Student: The target is 8-oxo-dGTP diphosphatase from Pseudomonadota, with this sequence: MTSPLPAPVPCVGVVCLRGDDVLLIRRGRAPMAGAWSLPGGRMEPGERATEAALRELREETGVEAEITGLIDVVDGIFPEAGRHYVLVDYAARWLSGEPTAGDDALEARFVPLDQVETLVDWDETRRVIRLAVATREG

The starting nanobody, numbered sequentially along its chain, is: QVQLVESGGGLVQPGGSLRLSCAASGFTFSKYMMIWVRQAPGKGPEWIAYIGQRKAYYRDDSTKGRFTISRDNAKNTLYLQMTSLKPEDTALYYCARFDEYVNEFIYRGPGTQVTVSS

Computed backbone of the complex, before any changes:
């Protein structure tokens, strides 16, 4: 109850686009086994955020991409739980590779954008995908 | 502040049914994925089912055919309907809020005890 809030943990997420498809992973481990989400994870010491984004993409999916822009920065501040996170979401353009699920995922695949509404349950993830698409087109 | 309070547990005979409730407050309930977890004495926690903003996900067949997760966003309440209860279902059942941003359950309730015995 009186624990100080820890230093922010920096995390990254990636909206990797290939034409009208977006790269998603399906989680293999609890707590969210079976759920679709963006590739991403925690930054490692010494990494630039863009380096972490591309590393996570390769580790989780085997895909090579280039960062095309910053989408958003999302704060996760949970004082009662003693947790503090910062998520940096990047847009990326696919360069090469067919998705292969990493050890911790059930699936990795490019999903048509018109299926995102039905596959992805969390509205923040859908919002970030829409922003990445809109920014590319505008 | 985030609060989750479970109710509806109790003593029930094998083959019986219970409906657990989790009353939520202190956050926009409809925005979050919610989970039911159980923990029997001396065992680790075992997730049962998740419900996202629109979809439900179940652990494999052992509970899916007998347990149903649901939510009523107008009442800020999460439910677990349990049927065909067995002695191995005896456990503390609690709900938790999933924080997808960090991929973990940060807030949980104190739980409600379910005891299945003759």
């Amino acid at each position: 109850m009186t624990s100080p809030l820890p230093a922010p943990v920096p995390c990254v997420g990636v909206v990797c686009l290939r034409g009208d498809d977006v790269l998603l992973i399906r989680r293999g481990r609890a707590p969210m086994a079976g759920a679709w989400s963006l590739p991403g994870g925690r930054m490692e010491p010494g990494e630039r955020a863009t380096e972490a984004a591309l590393r996570e993409l390769r580790e989780e999916t085997g895909v090579e991409a280039e960062i095309t822009g910053l989408i958003d920065v999302v704060d996760g501040i949970f004082p009662e739980a003693g947790r503090h996170y910062v998520l940096v979401d990047y847009a990326a353009r696919w360069l090469s590779g067919e998705p292969t699920a990493g050890d911790d995922a059930l699936e990795a695949r490019f999903v048509p954008l018109d299926q995102v509404e039905t596959l992805v349950d969390w509205d923040e993830t859908r919002r970030v995908i829409r922003l990445a698409v809109a920014t590319r087109e505008g | 502040q985030v609060q989750l309070v479970e109710s509806g547990g109790g003593l029930v005979q094998p083959g019986g049914s219970l409906r657990l409730s989790c009353a939520a407050s202190g956050f926009t309930f409809s925005k979050y994925m919610m989970i039911w977890v159980r923990q029997a004495p001396g065992k680790g926690p075992e997730w049962i089912a998740y419900i996202g903003q629109r979809k439900a996900y179940y652990r494999d067949d052992s509970t899916k055919g007998r347990f149903t997760i649901s939510r009523d966003n107008a009442k800020n309440t999460l439910y677990l309907q349990m049927t065909s209860l067995k002695p191995e279902d005896t456990a503390l059942y609690y709900c938790a809020r999933f924080d997808e941003y960090v991929n973990e359950f940060i807030y949980r309730g104190p739980g409600t005890q379910v005891t299945v015995s003759s």

All structures and mutation effects here come from computation rather than experiment. What does Q53R in the binder's CDR2 do?

Tutor: The modelled interaction gets weaker. Q53 hydrogen-bonds to both the side chain and backbone of target D123, while its own backbone bonds to target D121. The arginine design has no reliable pose, so I can only infer that the longer side chain suits this arrangement poorly. The starting design remains the template, our best so far.

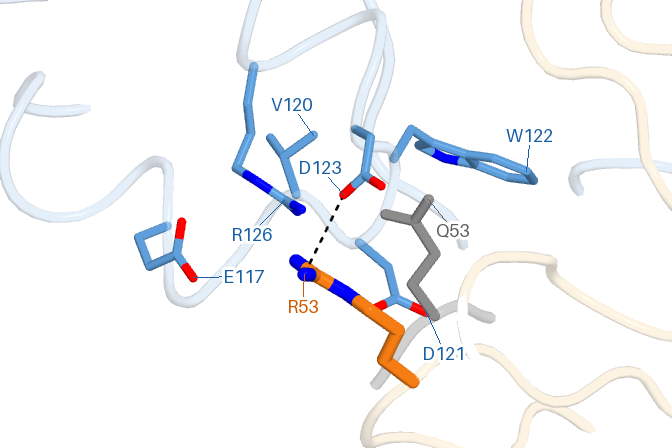
Q53R beside target D121, D123 and R126, with the old side chain gray, the new one orange and target residues blue. Each close-up shows one of several predicted models, with close polar atoms joined by dashes; the text follows the consensus of the predictions, so the two can differ.

Student: What about lysine there, Q53K?

Tutor: That is also expected to reduce affinity. Its placement is too uncertain to read contacts from, but lysine only donates hydrogen bonds, whereas glutamine's amide can also accept one. That may matter beside target D123.

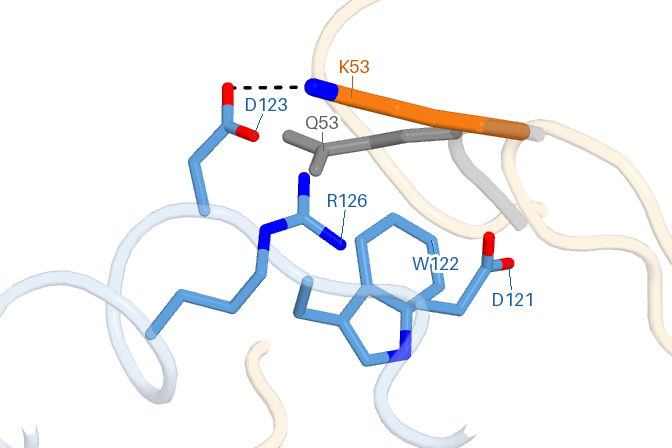
Q53K with target D121, W122, D123 and R126.

Student: And an aromatic ring, Q53W?

Tutor: It weakens the modelled interaction, again without a dependable pose. Tryptophan is probably too bulky to reproduce glutamine's bonds to target D123. The template keeps Q53.

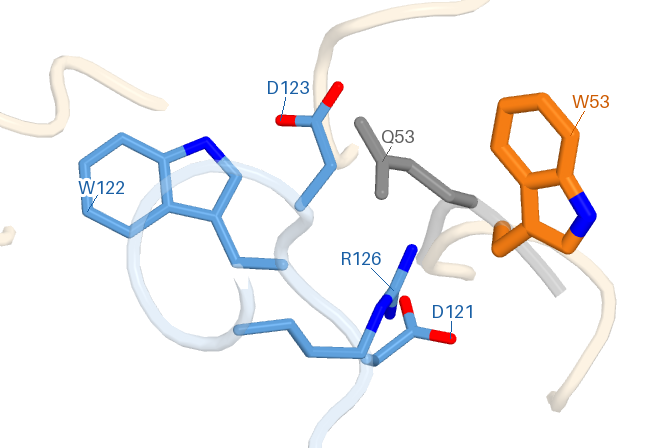
Q53W laid onto the template's pose, near target D121, W122 and D123.

Student: How does V102I in CDR3 fare?

Tutor: The modelled interaction gets stronger, and this design becomes the template. Both residues rest against target Y85, and isoleucine's extra carbon may cover the ring better. The contacts alone don't explain the gain, since some disappear elsewhere, including a salt bridge from binder R54 to target D121.

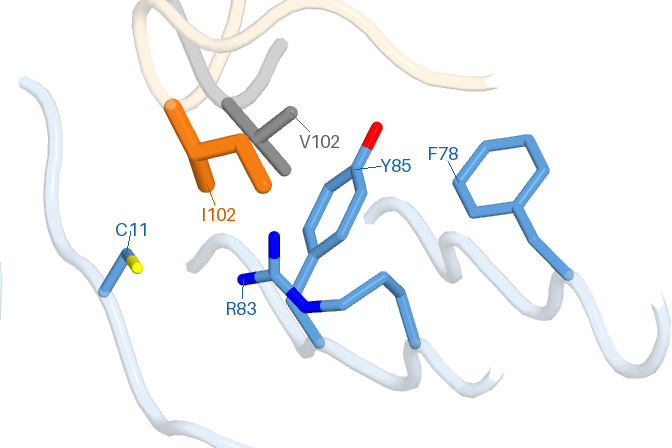
V102I among target C11, F78, R83 and Y85.

Student: What happens next door with N103S?

Tutor: Predicted affinity stays about the same, so the template is unchanged. Asparagine leans on target P31, while the shorter serine finds no lasting partner. Binder E104 also loses its salt bridge to target R42, suggesting that neither contact is decisive here.

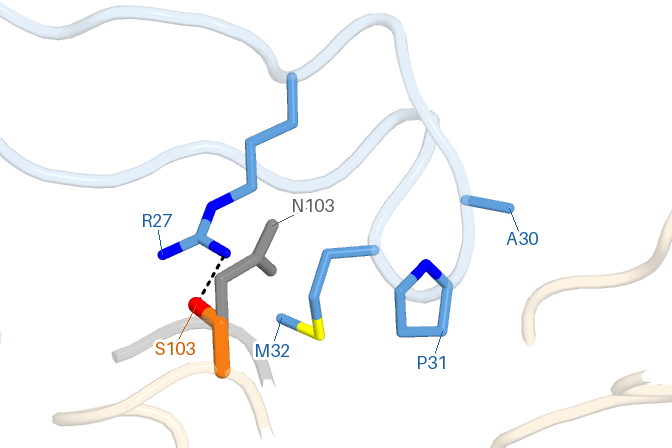
N103S near target R27, P31 and M32.

Student: Back in CDR2, what does R54G do?

Tutor: It is expected to reduce affinity sharply. R54 forms a salt bridge with target E117, hydrogen-bonds to the target backbone at E117 and V120, and uses its own backbone to bond to target D121. The glycine design cannot be placed reliably. Removing the side chain may both strip contacts and loosen the loop, so R54 stays.

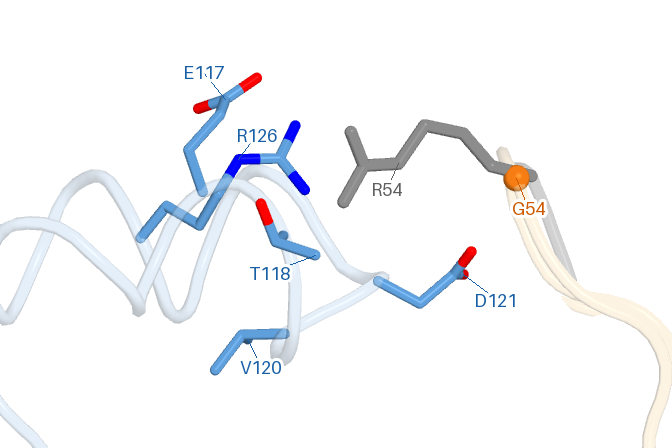
R54G laid onto the template's pose, beside target E117, V120 and D121.

Student: And Y101V in CDR3?

Tutor: The modelled interaction holds roughly steady. Tyrosine lies against target V74, L87, W122 and E124, whereas valine meets C11, Y85 and L87. Binder I102 also picks up target R83. One set of largely hydrophobic contacts seems to replace another, and the template retains Y101.

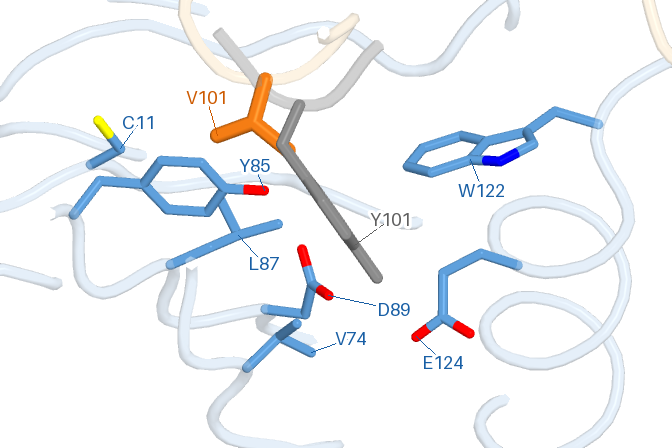
Y101V with target C11, V74, Y85, L87, W122 and E124.

Student: What comes of F105I in the same loop?

Tutor: This mutation is expected to enhance affinity, and it joins the template. Neither side chain touches the target consistently, so the benefit is probably indirect. Binder I35 now meets target P31, and binder D99 meets target F78, as though the smaller residue lets other parts of the binder settle closer.

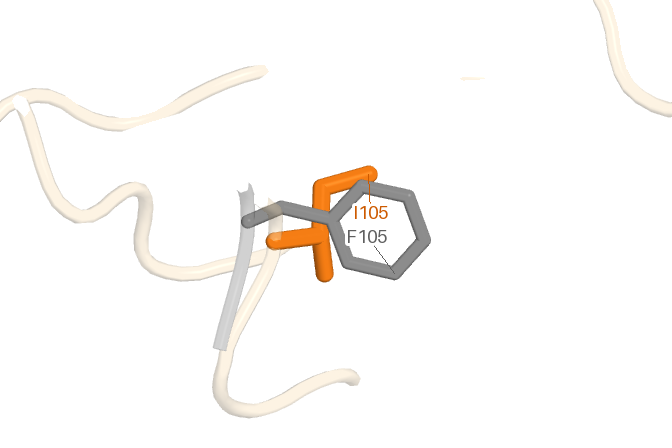
F105I, with no target residue close enough to be drawn.

Student: What does Q53K do on this template?

Tutor: The modelled interaction gets much weaker, so Q53 stays. Lysine keeps the backbone bond to target D121 and forms a salt bridge with D123, but gives up glutamine's hydrogen bonds to D123 and its contact with target W122. Among other shifts, binder R54 loses its bond to target V120. Hydrogen-bond geometry appears to count for more here than complementary charge.

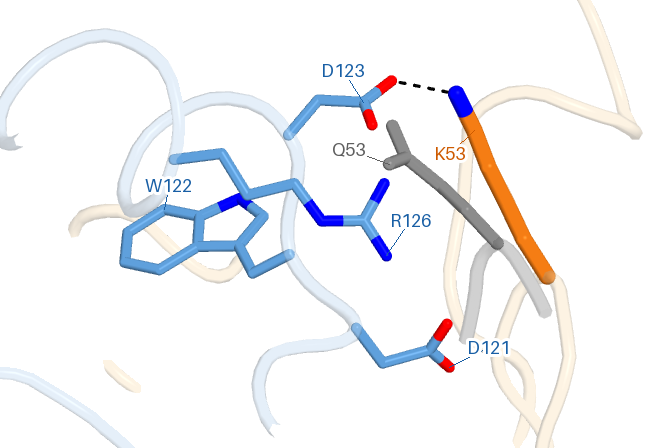
Q53K beside target D121, W122, D123 and R126.

Student: How about Y57H in CDR2?

Tutor: Reduced affinity is expected. Tyrosine lies across target G34 and A35, whose small size leaves room for a broad ring. Histidine only grazes G34, and a new bond from binder Y50 to the backbone of target A35 apparently fails to compensate. The template keeps Y57.

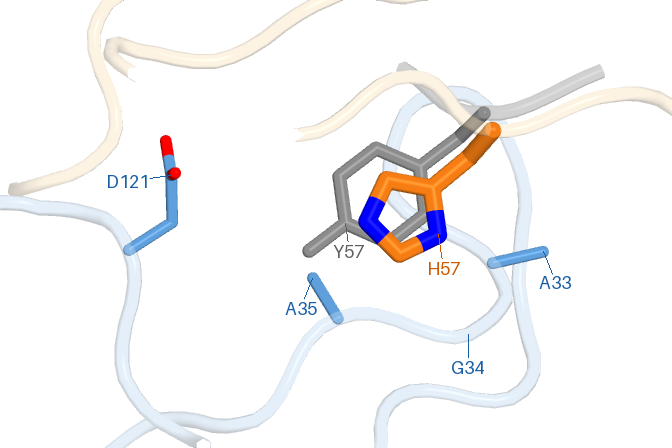
Y57H near target A33, G34 and A35.

Student: What is the effect of R54Q?

Tutor: There is little change in predicted affinity, and R54 is retained. Glutamine loses the links to target E117 and V120 but preserves the backbone bond and packing with D121. It also removes a positive charge near target R126, which may offset the loss. Taken with the glycine design, this suggests that supporting the loop against D121 matters more than the salt bridge.

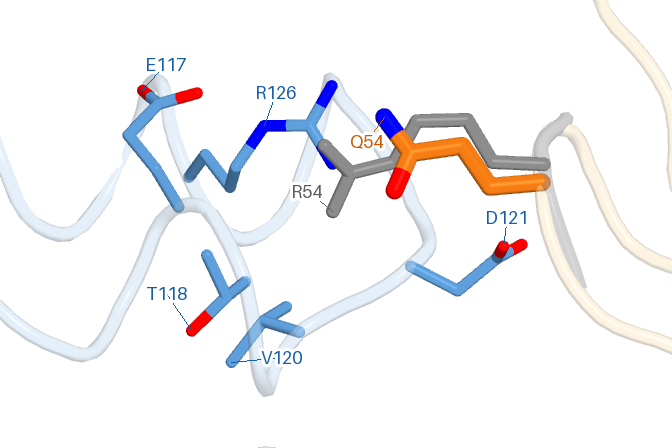
R54Q with target E117, V120, D121 and R126.

Student: And N103Q in CDR3?

Tutor: It strengthens the modelled interaction and is carried forward. In this template asparagine only brushes target M32, while glutamine, one carbon longer, sits against both R27 and M32. That reach, which serine also lacks, plausibly explains the gain. Elsewhere, binder Y50 gains a bond to the backbone of target P31, and binder D99 leaves target F78.

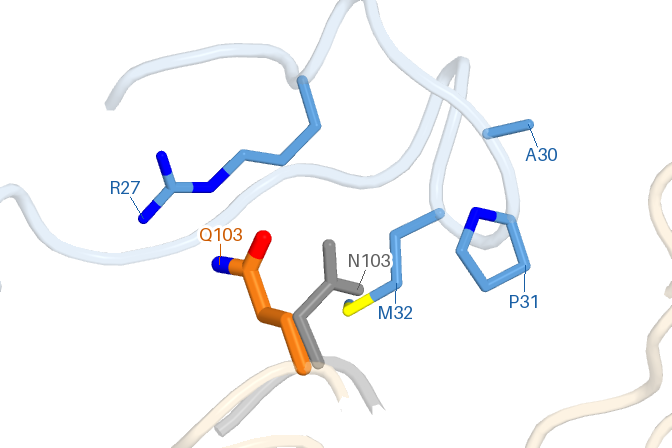
N103Q beside target R27, P31 and M32.

Student: What about F98V, near the start of CDR3?

Tutor: Affinity is expected to be enhanced, making this the new template. Valine touches target P31 and M32 just as phenylalanine does, so its smaller bulk may help by improving the fit nearby. Binder Y50 trades its bond to the backbone of target P31 for one to A35 and gains contact with A33. The backbone of binder K31 also bonds to target W122.

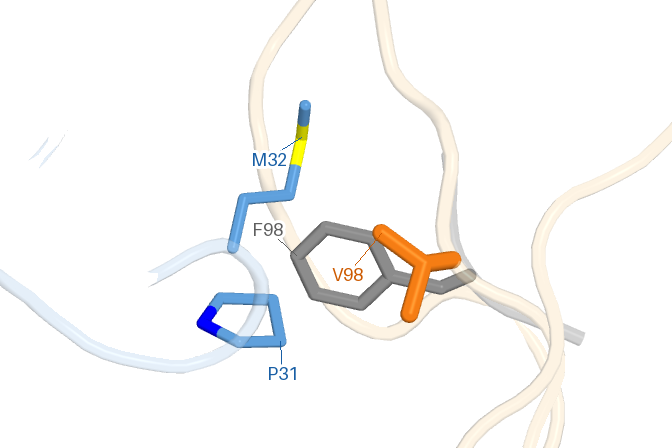
F98V with target P31 and M32.

Student: How does Y107T do at the loop's other end?

Tutor: The modelled interaction is about as strong as before, so Y107 stays. Threonine keeps the hydrogen bond to target E80 but loses the ring's packing against F78, E80 and A81. Other binder residues may make up the difference, as V2 reaches target E80, and Y32 and R97 reach target F78.

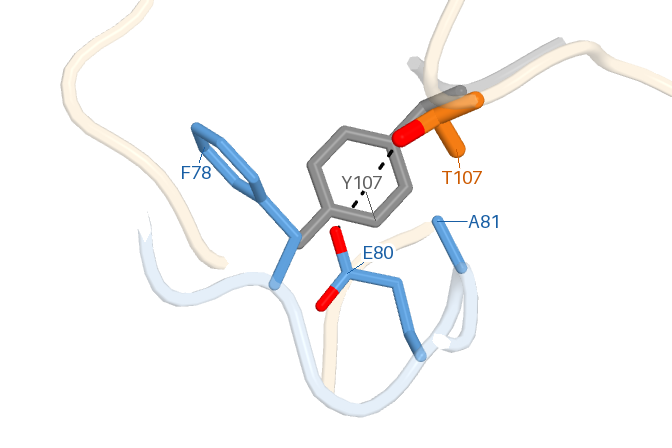
Y107T near target F78, E80 and A81.

Student: What does K55F do in CDR2?

Tutor: It leaves expected affinity essentially unchanged and is not adopted. Lysine's hydrogen bonds to the target backbone at T118 and L119 disappear, but phenylalanine keeps the backbone bond and packing with target D121. Those shared contacts may be this position's main contribution.

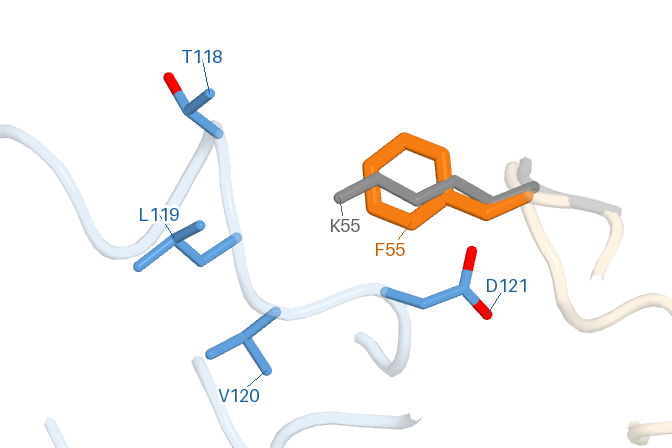
K55F beside target T118, L119 and D121.

Student: And I106L in CDR3?

Tutor: The modelled interaction hardly changes, and the template keeps I106. Both isomers nestle against target F78 and R83, so the site seems tolerant of either branching pattern. Binder K31 loses its backbone bond to target W122 at no evident cost.

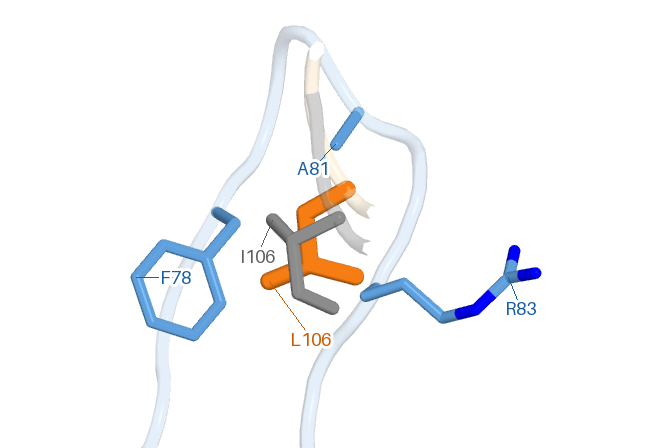
I106L with target F78, A81 and R83.

Student: Which design comes out best overall?

Tutor: The one combining F98V, V102I, N103Q and F105I, all in CDR3. Its modelled interaction is much stronger than the starting design's, and its interface is predicted with confidence. Its sequence is: QVQLVESGGGLVQPGGSLRLSCAASGFTFSKYMMIWVRQAPGKGPEWIAYIGQRKAYYRDDSTKGRFTISRDNAKNTLYLQMTSLKPEDTALYYCARVDEYIQEIIYRGPGTQVTVSS

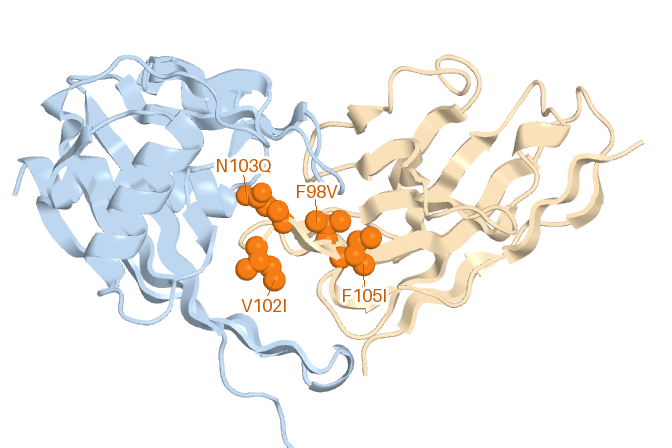
The whole final complex, with the target pale blue, the binder pale orange and side chains that differ from the start as orange spheres.

Student: So what does this target want from a binder?

Tutor: The predictions favor a CDR2 that hydrogen-bonds along target D121 to D123. Binder positions 53 to 55 all engage D121 through their backbones, and glutamine is preferred at 53. Positive charge looks optional at 54 and 55, while tyrosine at 57 covers target G34 and A35.

In CDR3, they favor aliphatic side chains: valine at 98 against target P31 and M32, isoleucine at 102 against target Y85, and isoleucine at 105, which touches target P31 in the final model. Glutamine at 103 supplies the length to reach target R27 and M32. Binder positions 101, 106 and 107 add packing, and each tolerates the one alternative tried.

They argue against arginine, lysine or tryptophan at 53, glycine at 54 and histidine at 57, and they prefer something less bulky than phenylalanine at 98 and 105.